# Fitting a nanobody to a mixed surface on an actinomycete peptidase

The site on this actinomycete peptidase posed a problem of mixed chemistry. Hydrophobic side chains lay among acidic and polar ones, across a surface made of helix, strand and loop. A binder had to cover the nonpolar parts without leaving the polar groups cut off from both water and hydrogen-bonding partners.

Target sequence: MIDSRQRLFLGSAGLGALPGWMSALPDVPRRAVLVPTAANPLADAPFVLRAVEVLESAGSRVGVLDLECARATQVERALREAELVFVTGGYAMFLLEHVRRTGFDQIVSDAVRGGSLSYAGISAGAALAGPDLEHLRDADDPGTVASSRGLGLVPFVVLAHRDRGRAARHDRLAAEHGDPSRFVSLSDDQAVAVTGTAWELLSSP

The starting design was a 114-residue nanobody (VHH), for which no reliable binding pose was predicted.

Starting sequence: DVQLQESGGGLVQAGGSLRLSCAASGSISSFYLVGWWRQAPGKEREFVARINSRGSIILADSVKGRFTISIDSAENTLALQMNRLKPEDTAVYYCFALRFGLYWGQGTQVTVSS

Structure prediction before any mutation:
Amino acid sequence: MIDSRQRLFLGSAGLGALPGWMSALPDVPRRAVLVPTAANPLADAPFVLRAVEVLESAGSRVGVLDLECARATQVERALREAELVFVTGGYAMFLLEHVRRTGFDQIVSDAVRGGSLSYAGISAGAALAGPDLEHLRDADDPGTVASSRGLGLVPFVVLAHRDRGRAARHDRLAAEHGDPSRFVSLSDDQAVAVTGTAWELLSSP
Amino acid sequence: DVQLQESGGGLVQAGGSLRLSCAASGSISSFYLVGWWRQAPGKEREFVARINSRGSIILADSVKGRFTISIDSAENTLALQMNRLKPEDTAVYYCFALRFGLYWGQGTQVTVSS
């Protein structure tokens, strides 16, 4: 690959802009892989089926790739056959543990940078595309990781759910870090669309 | 390909009960999600209930307390027990399963007379 042709959709919660973003890709994805792994420890995760509904209505056939139970060869095959990977929200460290255990991180990073795979992520799945997830560590998160490093596809960390009372915390993190562009704080009706190294804010209710 | 076949629909008076069943060609316990959607004429499809691979159940708010979803492992069927039916529950009910794709049954009509 001579340059990065990556396309990412990184949202807080709302999927309203996802179909339009998918239709604007160089090739509209016909096969999507949904990674619900971050949500597995939650008692109630209705957003997983909602994501399937949106992806199907936008023209993708959706298959599940649950990294908690997957072997590395299953991950490689599923991602080779996919044109879009969608990573749901949930527990960031639990997601990251299985992302690393299965080799998902290496395969996805190479394919997305090369432009053969587009990436969509919500909440924890949006943050995963960034450099480091340490600030998403939750005491209830059952994940065990040696490193909180993310995929590094974008130089910023999405901080989701700003309008759920987190605005002050998000602003404090950005101020304390010394580079306010390190964090992109999103309300639930917002997403970021990334093309190569450029990105823009979308309304995504 | 997974094949899904619903049964148990019909006409019932308000306040009555029906039990829907869905037979699958593969092991129901092997799917990431199995469940029920419904669609009334001229309306969008509506989520009803689902069970995930760990046995966790979600019901739509409109049916909580009235509907129960279950898997019969011995018969390899998914069931929806519908109690205290209302005219608003009138719809075609679809079984669905999610694994390597999203699969749907043919649908079964449920009609609740007032």

All structures and effects described here came from computer prediction, and real binding may differ. Residues are numbered sequentially along each chain, without an antibody numbering scheme. Each mutant was built on the incumbent, the best design up to that point, and compared with it.

## CDR3 and the target strand

The replacement L98E, in CDR3, was predicted to weaken binding. Neither the starting design nor the mutant could be placed reliably on the target, so no contacts were available to explain the result. A carboxylate may have been a poor substitute for leucine at a site that was partly nonpolar and already acidic. The starting design remained the incumbent.

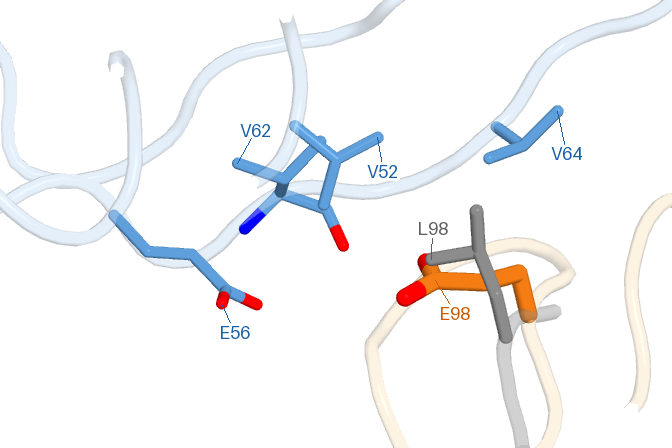
L98E near target V52, E56, V62 and V64, with the old side chain in gray, the new one in orange and target residues in blue. Here and below, any dashes link polar atoms that lie close in one sampled model; some don't hold up in repeat predictions, and the text doesn't count them.

At the next CDR3 position, R99G was predicted to strengthen binding. The arginine design had lacked a defined pose, whereas the mutant adopted one in which the backbone of G99 hydrogen-bonded to the backbone of target V64, a strand residue. Such bonds require two main chains to approach closely, and removing a long side chain plausibly made room for this. R99G was carried forward.

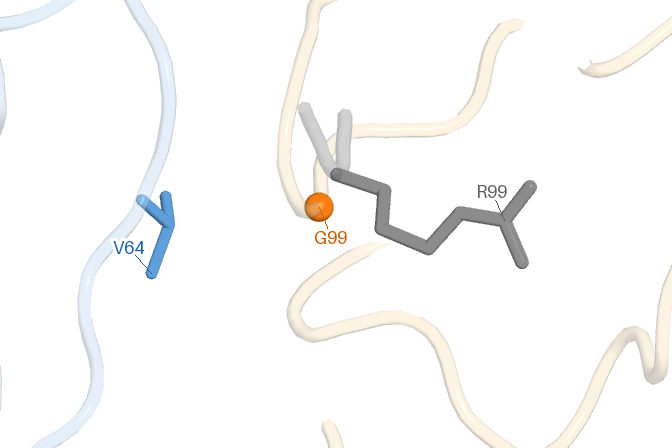
R99G shown with target V64.

G99D was predicted to be severely damaging. The backbone bond that G99 had made with target V64 gave way to an uncertain pose. Aspartate restored bulk and added a negative charge near an acidic surface, and either could have hindered the approach to the strand. Glycine was retained.

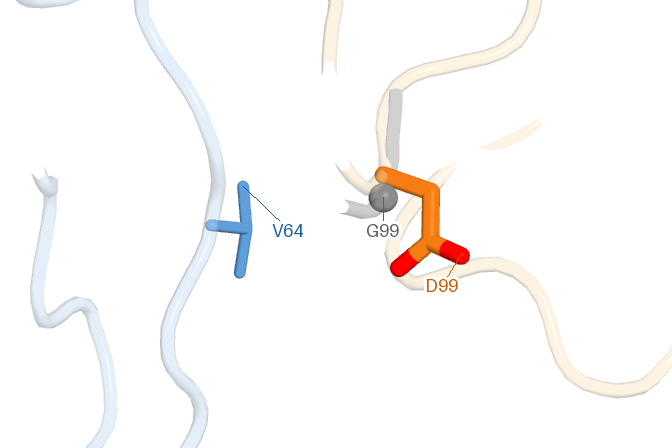
G99D shown with target V64.

## The CDRs along the target loops and strand

In CDR1, Y32N was predicted to weaken binding greatly. Y32 had rested against target P36, V64 and D66 while hydrogen-bonding to target N40, and with asparagine the model no longer settled on a pose. Asparagine can form hydrogen bonds, but it probably lacked the reach and the broad nonpolar face needed to span these residues. The mutant was discarded.

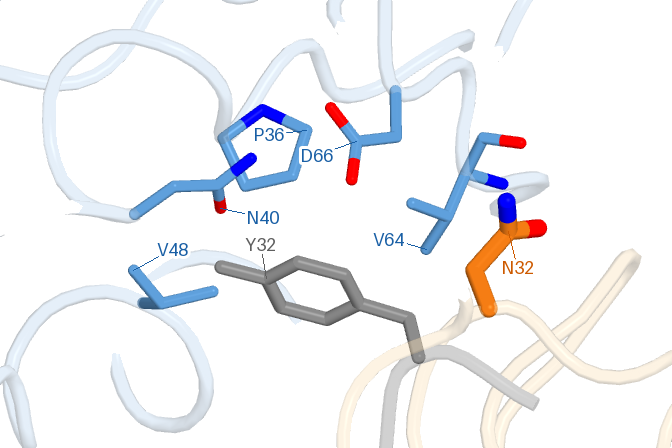
Y32N among target P36, N40, V48, V64 and D66.

The CDR2 replacement I58L was predicted to be advantageous. Isoleucine had lain against target D44, while leucine met P46 in the same stretch of the target. The two side chains are the same size but branch at different carbons, and the change in shape may have given access to the proline ring, a more natural partner for a hydrocarbon. This mutant became the incumbent.

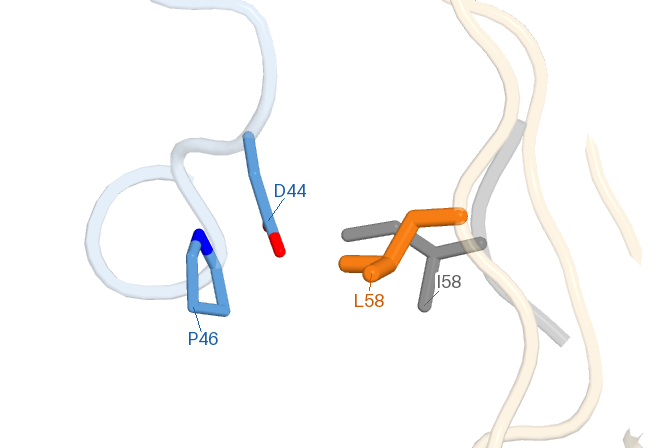
I58L beside target D44 and P46.

Back in CDR3, G99N was predicted to weaken binding. The backbone hydrogen bond to target V64 was present both before and after, so the contacts did not account for the decline. Neutral asparagine preserved a pose where aspartate had not, suggesting that charge contributed to the aspartate result and that a side chain carried some cost even without it. G99 stayed.

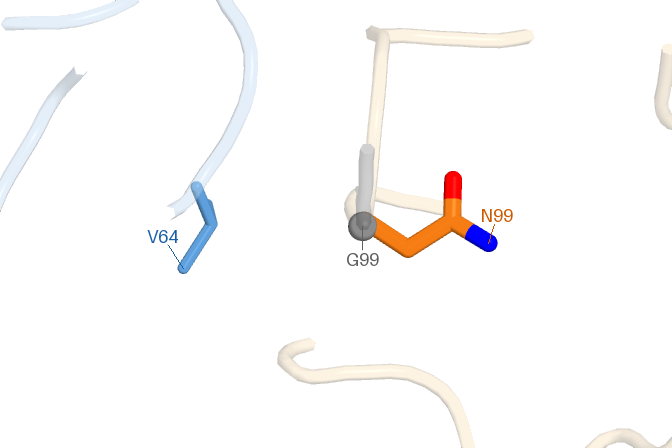
G99N shown with target V64.

R54F, in CDR2, was predicted to be damaging. R54 had lain against target N40, hydrogen-bonded to its backbone and formed a salt bridge with target E68. Phenylalanine touched both residues but could supply neither polar interaction. Surface contact alone was apparently insufficient where a backbone carbonyl and a carboxylate both offered to accept hydrogen bonds, and the arginine was kept.

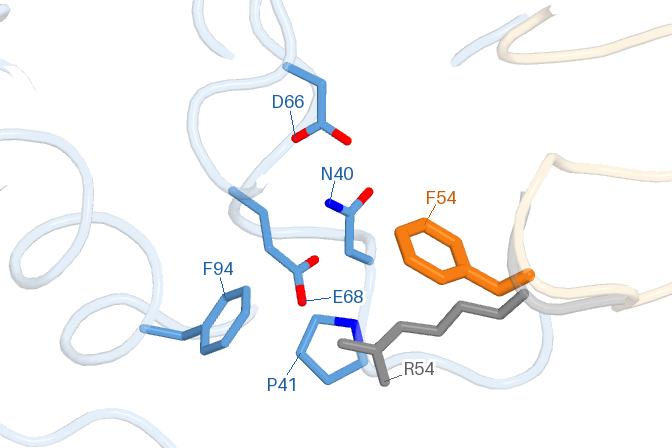
R54F with target N40, P41, D66, E68 and F94.

The double mutant N52H + F100W, spanning CDR2 and CDR3, was predicted to strengthen binding. N52 had made no persistent contact, whereas H52 touched target N40 and hydrogen-bonded to it. F100 had only grazed target V62, G63 and V64. The larger W100 lay against target R31, V33, G63, V64 and A78 and made a hydrogen bond involving backbone with R31.

Elsewhere, binder L58 gained contact with target D44. Binder W37 lost contact with target E53, and binder R54 and S56 lost their bonds to the backbones of target N40 and A43, respectively. Both larger rings may have helped by reaching more of the target, but their contributions could not be separated. The pair was carried forward together.

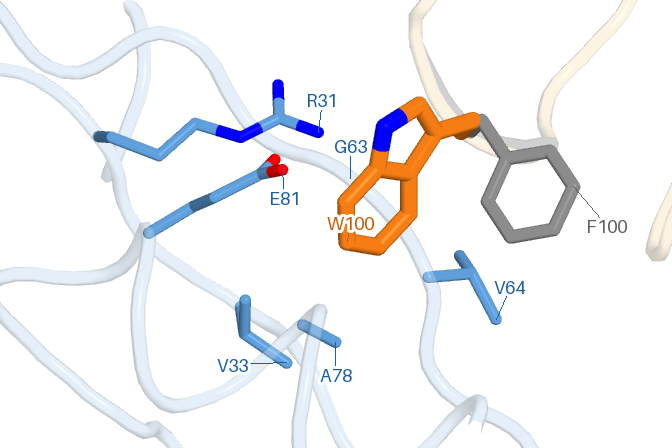
The F100W replacement with target R31, V33, G63, V64, A78 and E81.

On this new incumbent, the CDR1 replacement Y32I was predicted to be highly damaging. The tyrosine's contacts with target P36, V64 and D66 and its hydrogen bond to N40 were replaced by a pose too uncertain to interpret. A compact hydrophobic side chain thus seemed no more able to stand in for tyrosine than a small polar one. Y32 was retained.

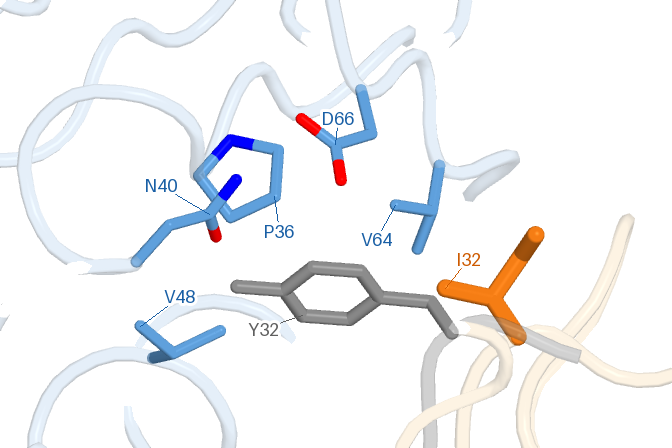
Y32I among target P36, N40, V48, V64 and D66.

## The helix face at target L49

For L33A, also in CDR1, binding was predicted to weaken sharply. L33 had touched target L49, and alanine made no lasting contact. The effects extended further: binder H52 no longer lay against target N40, nor binder L58 against target D44. New contacts of binder W37 with target E53, binder R50 with target L49 and binder R54 with the target N40 backbone did not compensate. The spread of changes suggested that the leucine helped to seat the surrounding loops, and it was kept.

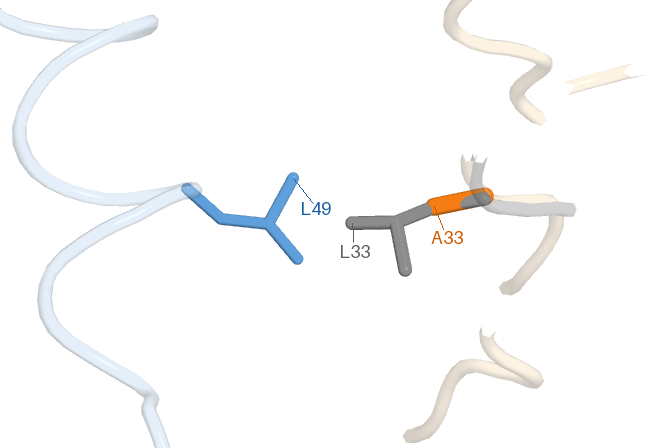
L33A beside target L49.

F96L, at the base of CDR3, was predicted to strengthen binding. Leucine touched target L49 just as phenylalanine had, but the neighboring contacts shifted. Framework residue W37 of the binder reached L49 while binder L33 lost contact with it, and binder R50 and R54 gained hydrogen bonds to the backbones of target A43 and N40, respectively.

The smaller side chain may have let the nanobody settle more comfortably against the helix. The result also implied that the value of L33 did not rest solely on touching target L49. The F96L mutant became the incumbent.

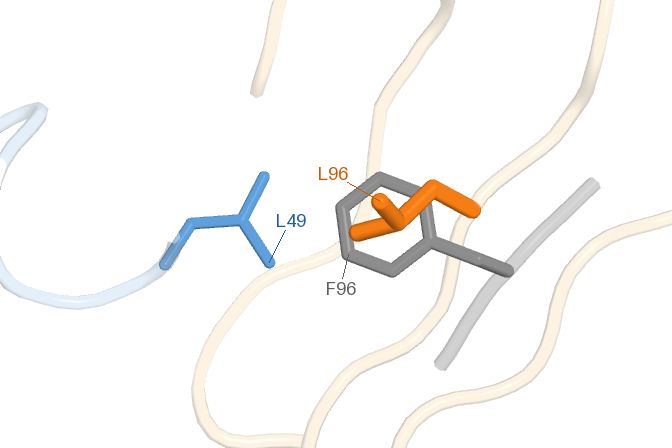
F96L beside target L49.

## CDR1 and CDR3 around target V64

Y32L was predicted to weaken binding substantially. Leucine preserved the tyrosine's contacts with target P36 and V64, but lost the contact with D66 and the hydrogen bond to N40. It covered the nonpolar part of the patch and left the polar part unserved, which probably contributed to the decline. The incumbent was unchanged.

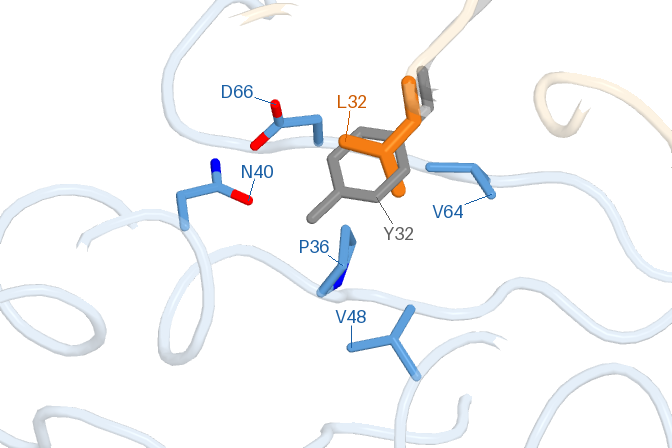
Y32L among target P36, N40, V48, V64 and D66.

The replacement G99A was predicted to be damaging. Alanine maintained the backbone bond to target V64, but the salt bridge between binder framework residue R45 and target E53 disappeared. Even a methyl group may have shifted the nanobody slightly, or restricted a backbone conformation that glycine adopts easily. Glycine again stayed.

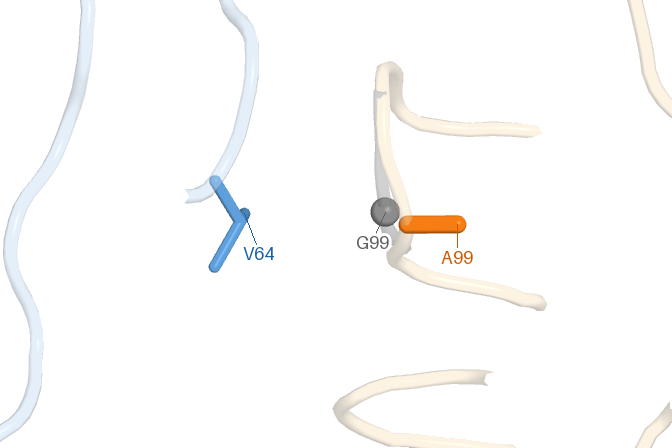
G99A shown with target V64.

Together, the CDR3 replacements G99S + W100Y were predicted to weaken binding markedly. S99 kept the backbone bond to target V64. W100, which in this incumbent rested on target G63, gave way to a tyrosine that only brushed V62, G63 and V64. The salt bridge from binder R45 to target E53 was also lost, as it had been with G99A. A side chain at position 99 and a smaller ring at position 100 could both have contributed, but neither replacement was tested alone. Neither was adopted.

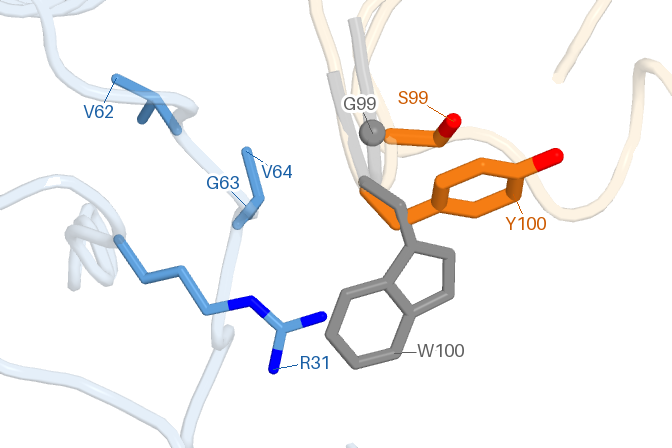
G99S + W100Y with target R31, V62, G63 and V64.

In CDR1, Y32H was predicted to weaken binding. Like leucine, histidine touched target P36 and V64 but lacked the tyrosine's contact with D66 and hydrogen bond to N40. The penalty was milder than for the other replacements at this position, perhaps because a flat ring partly imitated tyrosine, although it appeared too short to do the whole job. Y32 was kept.

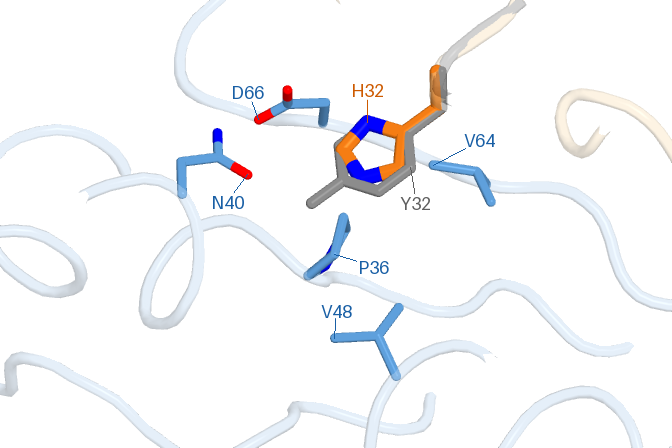
Y32H among target P36, N40, V48, V64 and D66.

## The assembled interface

The best design overall was the incumbent established by F96L, carrying N52H + I58L + F96L + R99G + F100W. It was predicted to bind far more strongly than the starting design, and its interface was modelled with confidence.

Final sequence: DVQLQESGGGLVQAGGSLRLSCAASGSISSFYLVGWWRQAPGKEREFVARIHSRGSILLADSVKGRFTISIDSAENTLALQMNRLKPEDTAVYYCLALGWGLYWGQGTQVTVSS

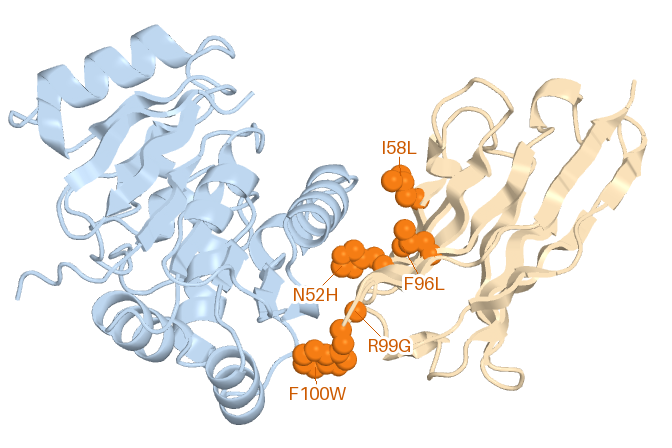
The final complex, with the target in pale blue, the binder in pale orange and side chains that differ from the start as orange spheres.

## What the target asks of a binder

At the target strand, the predictions favored glycine at binder position 99, whose backbone bonded to target V64. Every alternative fared worse, even where that bond survived. They also favored tyrosine at binder position 32, long enough to cover target P36, V64 and D66 while hydrogen-bonding to N40. Shorter side chains there, whether polar, aliphatic or aromatic, were disfavored.

On the helix, the favored surface was hydrophobic. Binder W37, L96 and L102 met target L49, L102 also touched V52, and binder L98 bridged target V52 and V64. Leucine was preferred to phenylalanine at binder position 96, to alanine at 33 and to glutamate at 98.

Around the polar margins, the predictions favored arginine at binder position 54, paired with target E68 and the N40 backbone. Binder R45 and R50 similarly engaged target E53 and the A43 backbone, although neither was varied. Leucine was preferred to isoleucine at binder position 58, finally resting against target D44. Binder H52 against target N40 and binder W100 against target G63 were supported only as a pair.

The changes to avoid, according to these predictions, were acidic residues at binder positions 98 and 99, any added bulk at 99, shortening at 32 or 33, and trading the charged hydrogen-bond donor at 54 for a nonpolar ring.